Nanobody variants against a Streptomyces MCpol domain

The surface covered by this nanobody centred on a helix carrying two glutamates, a glycine and several aliphatic side chains, with a short loop on one flank and a strand on the other. It belonged to an MCpol domain-containing protein from Streptomyces. All structures and binding outcomes here were computed, and none was measured in an assay.

Target sequence: MPFAIIDGDDIGNKVESFILANDVANFIESSRRINFELEGLATRMKELPGVSLVHAGGDSLLIEMEDEAVGLVVEVVNMEQKPGSLTFSAGIGSTLRRSFMALRMAKSSGKCRVVRFEEERE

Starting nanobody: ELQLVESGGGLVQAGGSLTVSCAASGFAFSDYSMGWSRQAPGKERELVAWINRKGSTWYEDTVKGRFTISRDNAKNTLYLQMNSLKPEDTAMYYCARQGKYNIGFEYWGQGTQVTVSG

Structure prediction before any mutation:
């Protein structure tokens, strides 16, 4: 069963701007909104056929899914993208390590996307 | 040659029902997860219903309870039964095949127009 690591984009950069401006109110509001969005995504992932939530922590989710659910997971992640607000990058692989490597590729390729690590083409 | 041919679209009154279908050929239809996507003018294409090889389904929130996806593997045909139609459901509807090499969906047909008036 493949894994997906789903990670919020630029979360540190968003809250740093409020810290540097001494804007406590917007720092708190932004942090609460980010947490709400991640919890919502976790809930949506648990509802997908063939998907299990393995871990939710910090600004990341780890899920395990059947091969035939991969396309649906990708579509749902893309539906949750809010450019200009909060976006997600995700890495998919046959192992936790490969999912992490794919996530690093997603982040380095422009974020707001899903990458699958493949050893061989199907 | 790989083909997905959508049909059954038309003009329907709000509150009405319509079934669209997708005839598949040129590939092993029963081996693929399939879906229906729609695209309204000026909007991005969005997946609204999905079905896997075992018949498990998923629906996008705005259509849940109103739309039903089904498949007939003997006829290589995918269906979308749409009930309680709203003007917001007006769109071109496309049959979608889950890709093997890509993590997205593939579109091979021209779509079928569904227009909901009133």
């Amino acid at each position: 069963m493949p894994f997906a690591i789903i990670d919020g984009d630029d979360i540190g950069n968003k809250v740093e701007s409020f810290i540097l401006a001494n804007d406590v109110a917007n720092f708190i509001e932004s942090s609460r909104r980010i947490n709400f969005e991640l919890e919502g995504l976790a809930t949506r992932m648990k509802e997908l056929p063939g998907v299990s939530l393995v871990h939710a922590g910090g600004d990341s989710l780890l899920i395990e899914m059947e091969d035939e659910a991969v396309g649906l997971v990708v579509e749902v992640v893309n539906m949750e993208q809010k450019p200009g607000s909060l976006t997600f990058s995700a890495g998919i692989g046959s192992t936790l390590r490969r999912s992490f490597m794919a996530l690093r590729m997603a982040k380095s390729s422009g974020k707001c996307r899903v990458v699958r690590f493949e050893e061989e083409r199907e | 040659e790989l083909q997905l041919v959508e049909s059954g679209g038309g003009l329907v009154q709000a509150g009405g029902s319509l079934t669209v279908s997708c005839a598949a050929s040129g590939f092993a239809f029963s081996d693929y997860s399939m879906g229906w996507s729609r695209q309204a003018p000026g909007k991005e294409r969005e997946l609204v219903a999905w079905i896997n090889r075992k018949g498990s389904t998923w629906y996008e929130d705005t259509v849940k309870g109103r739309f039903t996806i089904s498949r007939d593997n003997a006829k290589n045909t995918l269906y979308l039964q749409m009930n309680s139609l709203k003007p917001e459901d007006t769109a071109m509807y496309y049959c979608a095949r889950q890709g093997k090499y890509n993590i997205g969906f593939e579109y091979w047909g021209q779509g079928t127009q569904v227009t909901v008036s009133g």

Each step made one swap in the parent sequence, meaning the best design up to that point.

The first swap, R53Y, replaced a CDR2 arginine that formed a salt bridge with the target's Glu68. Predicted affinity was far lower than that of the parent sequence. The variant had no reliable pose, but tyrosine carries no positive charge, so loss of the ion pair was a likely cause.

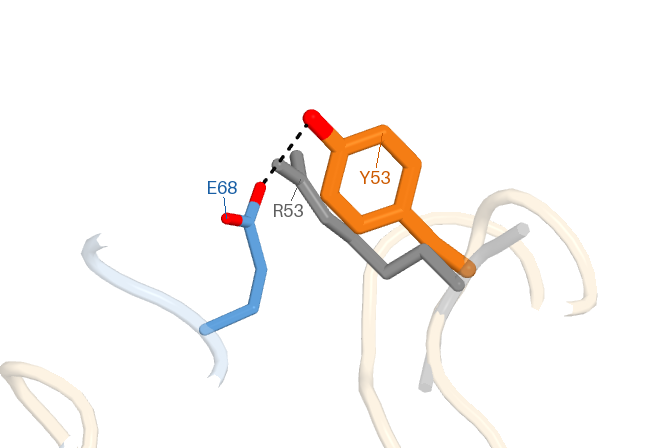
R53Y, with the old side chain in gray, the new one in orange and the target's Glu68 in blue. Each close-up shows one of several predicted models, with close polar atoms joined by dashes; the text goes by what most predictions agree on, which may be fewer bonds.

S56T added a methyl group to a CDR2 serine resting against Pro49 in the target's loop. Modelled in complex, the variant seemed a weaker binder. Its placement was uncertain, though a branched side chain may have fitted less easily beside the proline ring.

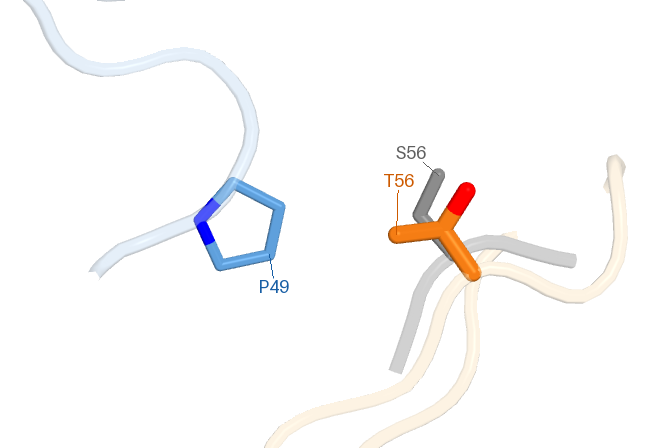
S56T beside the target's Pro49.

K54F changed a CDR2 lysine that had no lasting contact with the target. Predicted binding moved sharply downward. No convincing pose emerged, and the lysine's contacts did not explain the loss.

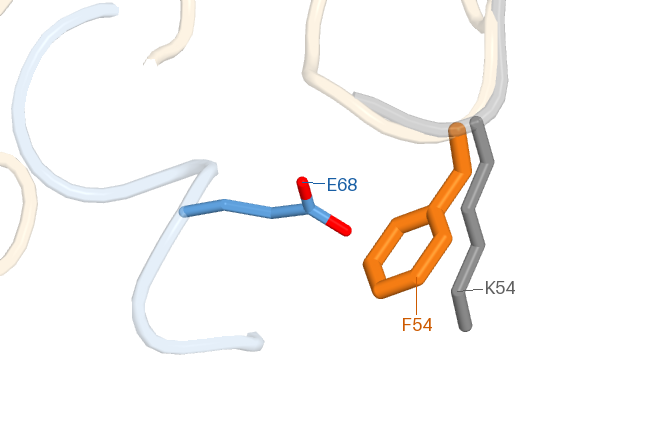
K54F laid onto the parent's pose, with the target's Glu68.

In CDR3, Y101L replaced a tyrosine lying against the target's Arg121. Following the swap, the complex was predicted to be less stable. The leucine's contacts could not be assigned; perhaps it gave up the ring's packing and offered nothing in return.

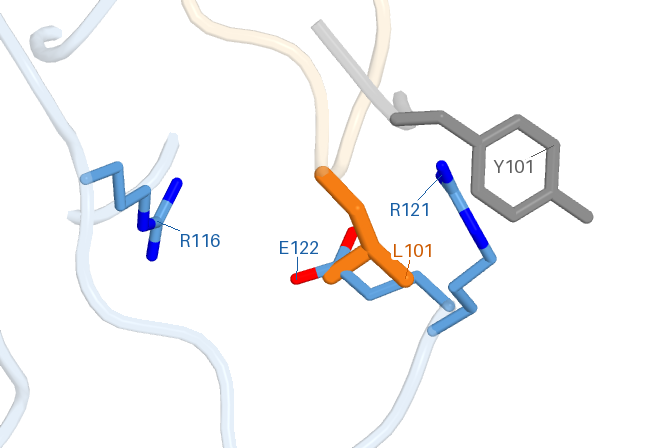
Y101L laid onto the parent's pose, with the target's Arg116, Arg121 and Glu122.

I103N put an amide where a CDR3 isoleucine nestled among the target's Val70, Val74 and Arg116, between helix and strand. The prediction was a probable impairment, with no dependable pose. A polar group would presumably be costly to bury against two valines.

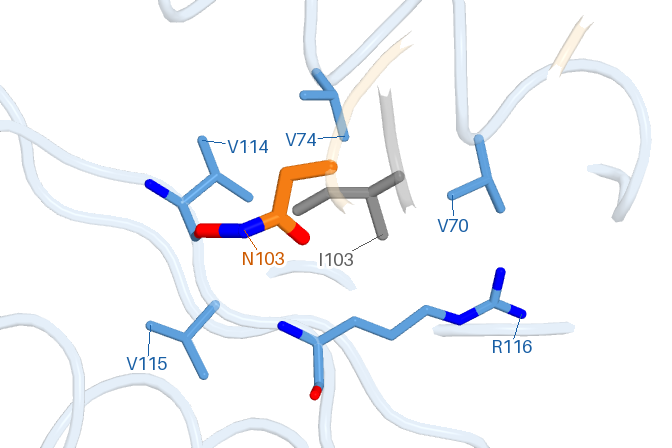
I103N among the target's Val70, Val74, Val114, Val115 and Arg116.

Q98T shortened a CDR3 glutamine that only brushed the target's Asp67, Glu68 and Gly71. Computed affinity fell far below that of the parent sequence. The binding geometry was unresolved, and such light contacts hardly accounted for the drop, although the glutamine might have helped to shape CDR3.

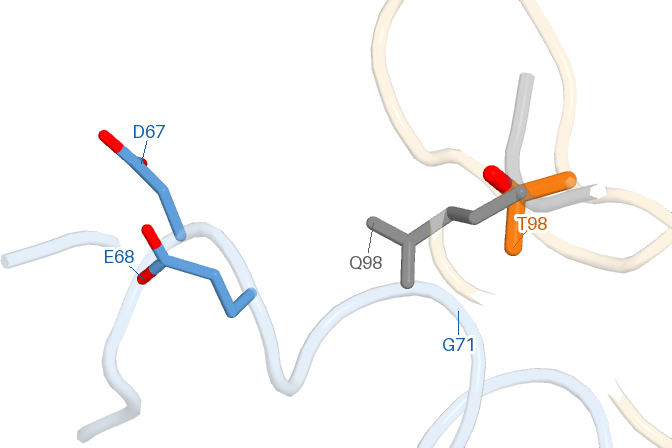
Q98T near the target's Asp67, Glu68 and Gly71.

S33R lengthened a CDR1 side chain that grazed the target's Glu68. The modelled variant appeared to be a much weaker binder and could not be placed with confidence. Despite the acid nearby, there was probably too little room for arginine so close to the helix.

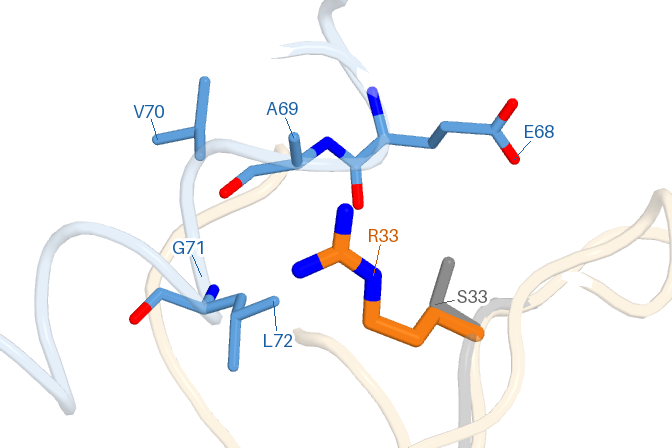
S33R laid onto the parent's pose, with target residues Glu68 through Leu72.

F105S exchanged a CDR3 phenylalanine, which lay across the target's Gly71 and Glu75, for serine. Binding, as predicted, dropped steeply, and the pose was left in doubt. Glycine leaves a shallow hollow on a helix, and serine was probably too small and polar to cover it.

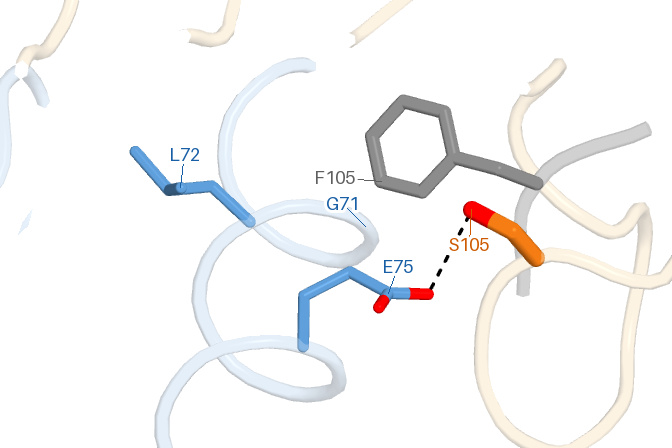
F105S facing the target's Gly71, Leu72 and Glu75.

I103L returned to the binder's isoleucine beside the target's Val70, Val74 and Arg116, this time moving only a branch point. The computed complex was much less stable and had no well-defined arrangement. Taken with the asparagine result, this suggested that the site needed isoleucine's shape as well as its hydrophobicity.

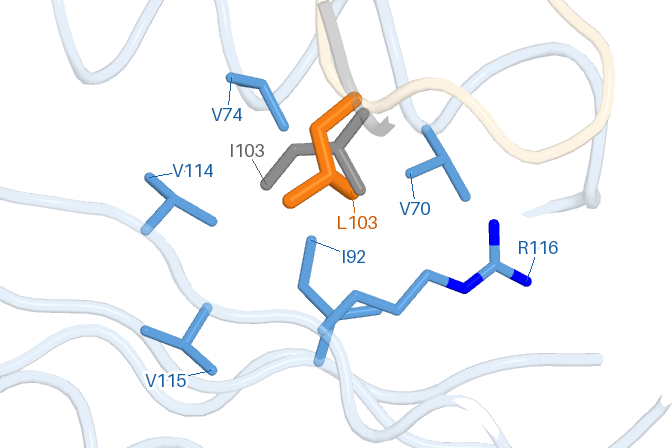
I103L with the target's Val70, Val74, Ile92, Val114, Val115 and Arg116.

W58M replaced the CDR2 tryptophan that spanned the target's Leu48, Leu72, Val76 and Met79. A large impairment was predicted, without a trustworthy pose. A slender, flexible methionine probably could not cover this hydrophobic patch as the broad indole had.

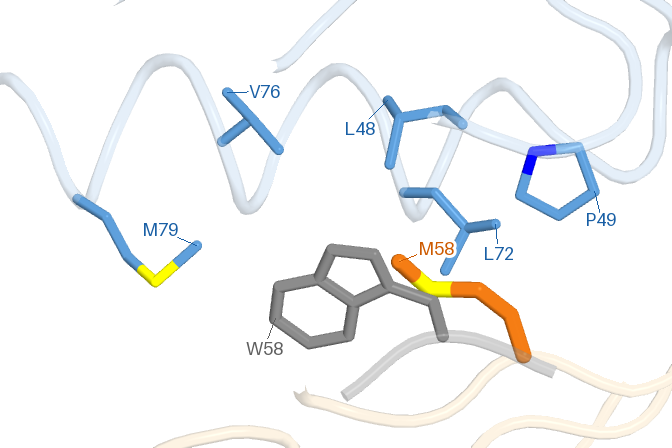
W58M over the target's Leu48, Pro49, Leu72, Val76 and Met79.

R53V put a short, branched residue in place of the arginine paired with the target's Glu68. Expected affinity was far lower than for the parent sequence. New contacts could not be read reliably, but valine and tyrosine together pointed to a need for arginine's charge and reach.

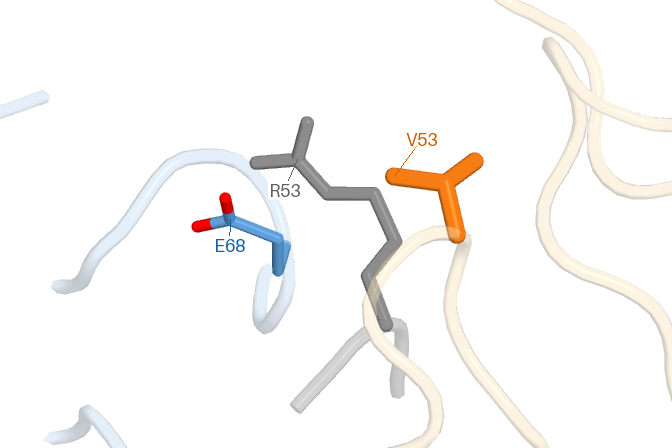
R53V opposite the target's Glu68.

Y101K introduced lysine in place of the CDR3 tyrosine that leaned on the target's Arg121. In the modelled complex the variant seemed a stronger binder, and it became the parent sequence. The lysine held no persistent contact, so direct interactions did not explain the gain. Since leucine had fared worse than tyrosine, this position may have suited a well-solvated positive charge, perhaps drawn loosely toward the target's terminal Glu122.

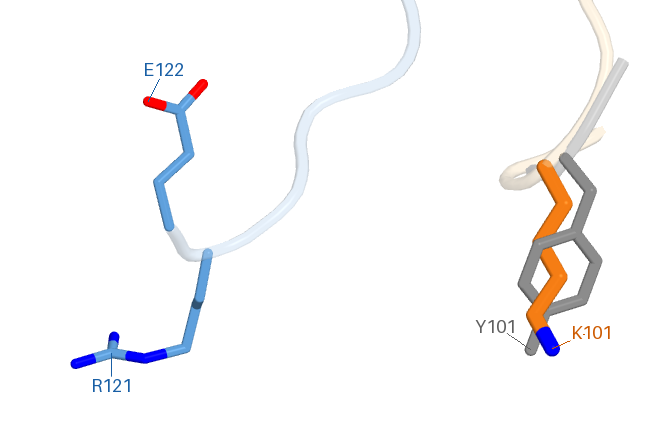
Y101K near the target's Arg121 and Glu122.

With Y101K carried forward, T57F enlarged a CDR2 threonine that just skimmed the target's Pro49. Predicted binding moved neither clearly up nor down, and the swap was not kept. Phenylalanine made the same glancing contact, so its extra bulk probably pointed away from the interface.

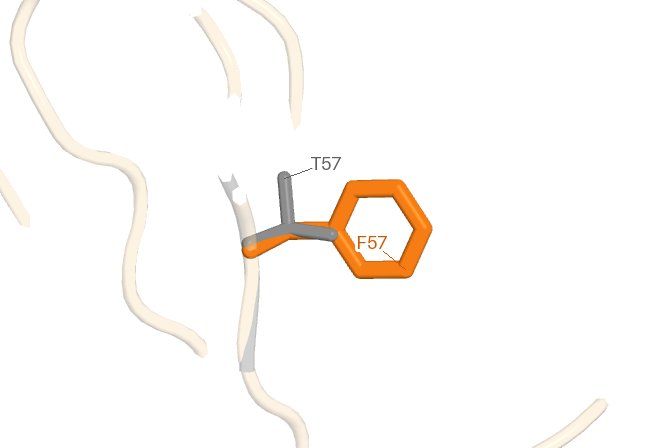
T57F, with no target residue close enough to be drawn.

W58P placed proline where the binder's tryptophan covered the target's Leu48, Leu72, Val76 and Met79. Afterward the complex was predicted to be far less stable, with no credible pose. As with methionine, losing the indole was the likely cause, and proline may also have distorted the backbone.

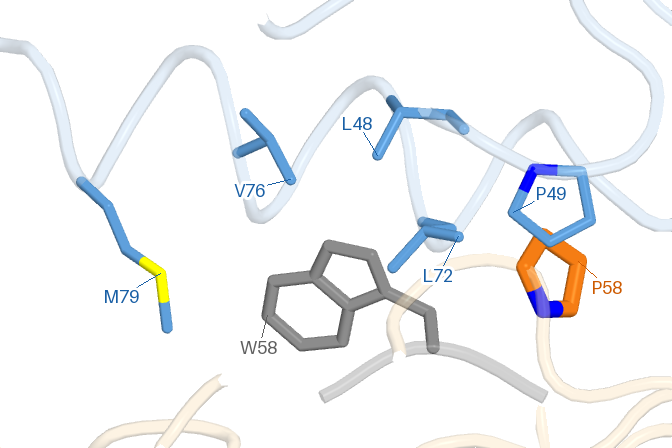
W58P laid onto the parent's pose, with the target's Leu48, Pro49, Leu72, Val76 and Met79.

F105L changed the CDR3 phenylalanine, which in this parent sequence sat against the target's Gly71. The computed result was a probable improvement, and the swap was kept. Leucine touched both Gly71 and Glu75 of the target. Elsewhere, the binder's Arg53 gained a backbone hydrogen bond to the target's Glu68, while its Gln98 lost a hydrogen bond to that glutamate's backbone and its Trp58 lost contact with the target's Met79. Given the serine result, the position seemed to need hydrophobic bulk, with leucine perhaps seating more neatly on the helix than a rigid ring.

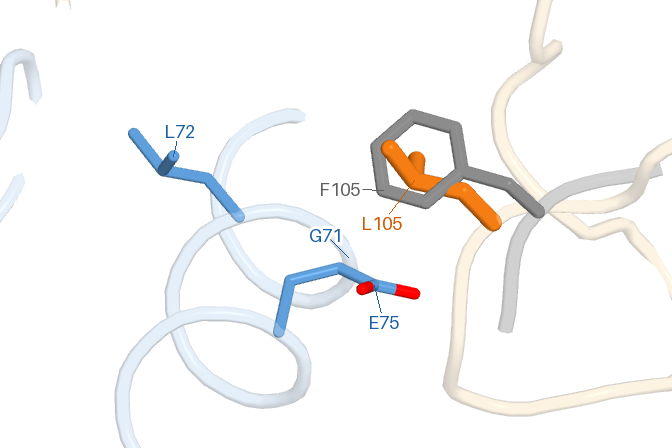
F105L facing the target's Gly71, Leu72 and Glu75.

Y107R, made on Y101K+F105L, replaced a tyrosine at the end of CDR3 that only just reached the target's Glu75. Predicted affinity was higher than that of the parent sequence, and the swap was retained. The new arginine had no stable partner on the target. However, the binder's framework Arg45 formed a salt bridge with Glu75, and its Leu47 and Trp58 both settled against the target's Met79, while its Gln98 stopped packing against the target's Glu68. The benefit was probably indirect, through a small shift in seating or added positive charge near the acidic helix.

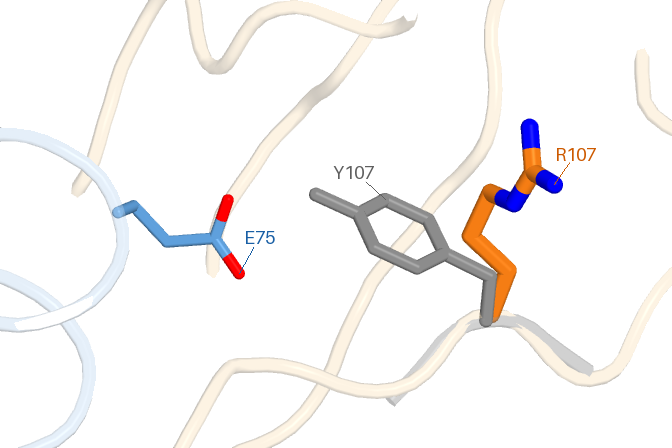
Y107R near the target's Glu75.

The best design overall was Y101K+F105L+Y107R. It was predicted to bind far better than the starting nanobody, although its interface was modelled with only moderate confidence.

Final nanobody: ELQLVESGGGLVQAGGSLTVSCAASGFAFSDYSMGWSRQAPGKERELVAWINRKGSTWYEDTVKGRFTISRDNAKNTLYLQMNSLKPEDTAMYYCARQGKKNIGLERWGQGTQVTVSG

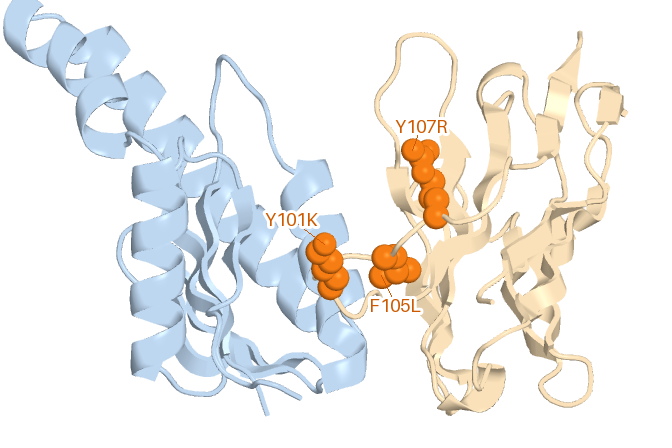
The whole final complex, with the target in pale blue, the binder in pale orange and the side chains that differ from the start as orange spheres.

Taken together, the predictions favored a closely fitted hydrophobic core on the binder. That meant a broad Trp58 over the target's Leu48, Pro49, Leu72, Val76 and Met79, a beta-branched Ile103 between the target's Val74 and the strand from Val114 to Arg116, and a medium-sized Leu105 on the target's Gly71. Beside this core they favored the binder's Arg53 paired with the target's Glu68. The binder's Arg45 and Asp61 made further salt bridges, to the target's Glu75 and Arg44 respectively, and its Leu47, Trp50 and Asn52 added packing, though none of these was varied.

At the margins of the binder, the predictions favored positive side chains at 101 and 107, small serines at 33 and 56, and keeping Lys54 and Gln98 despite their sparse initial contacts. They went against removing the charge at 53, giving up the indole at 58, putting small polar residues at 103 or 105, and treating leucine as interchangeable with isoleucine at 103.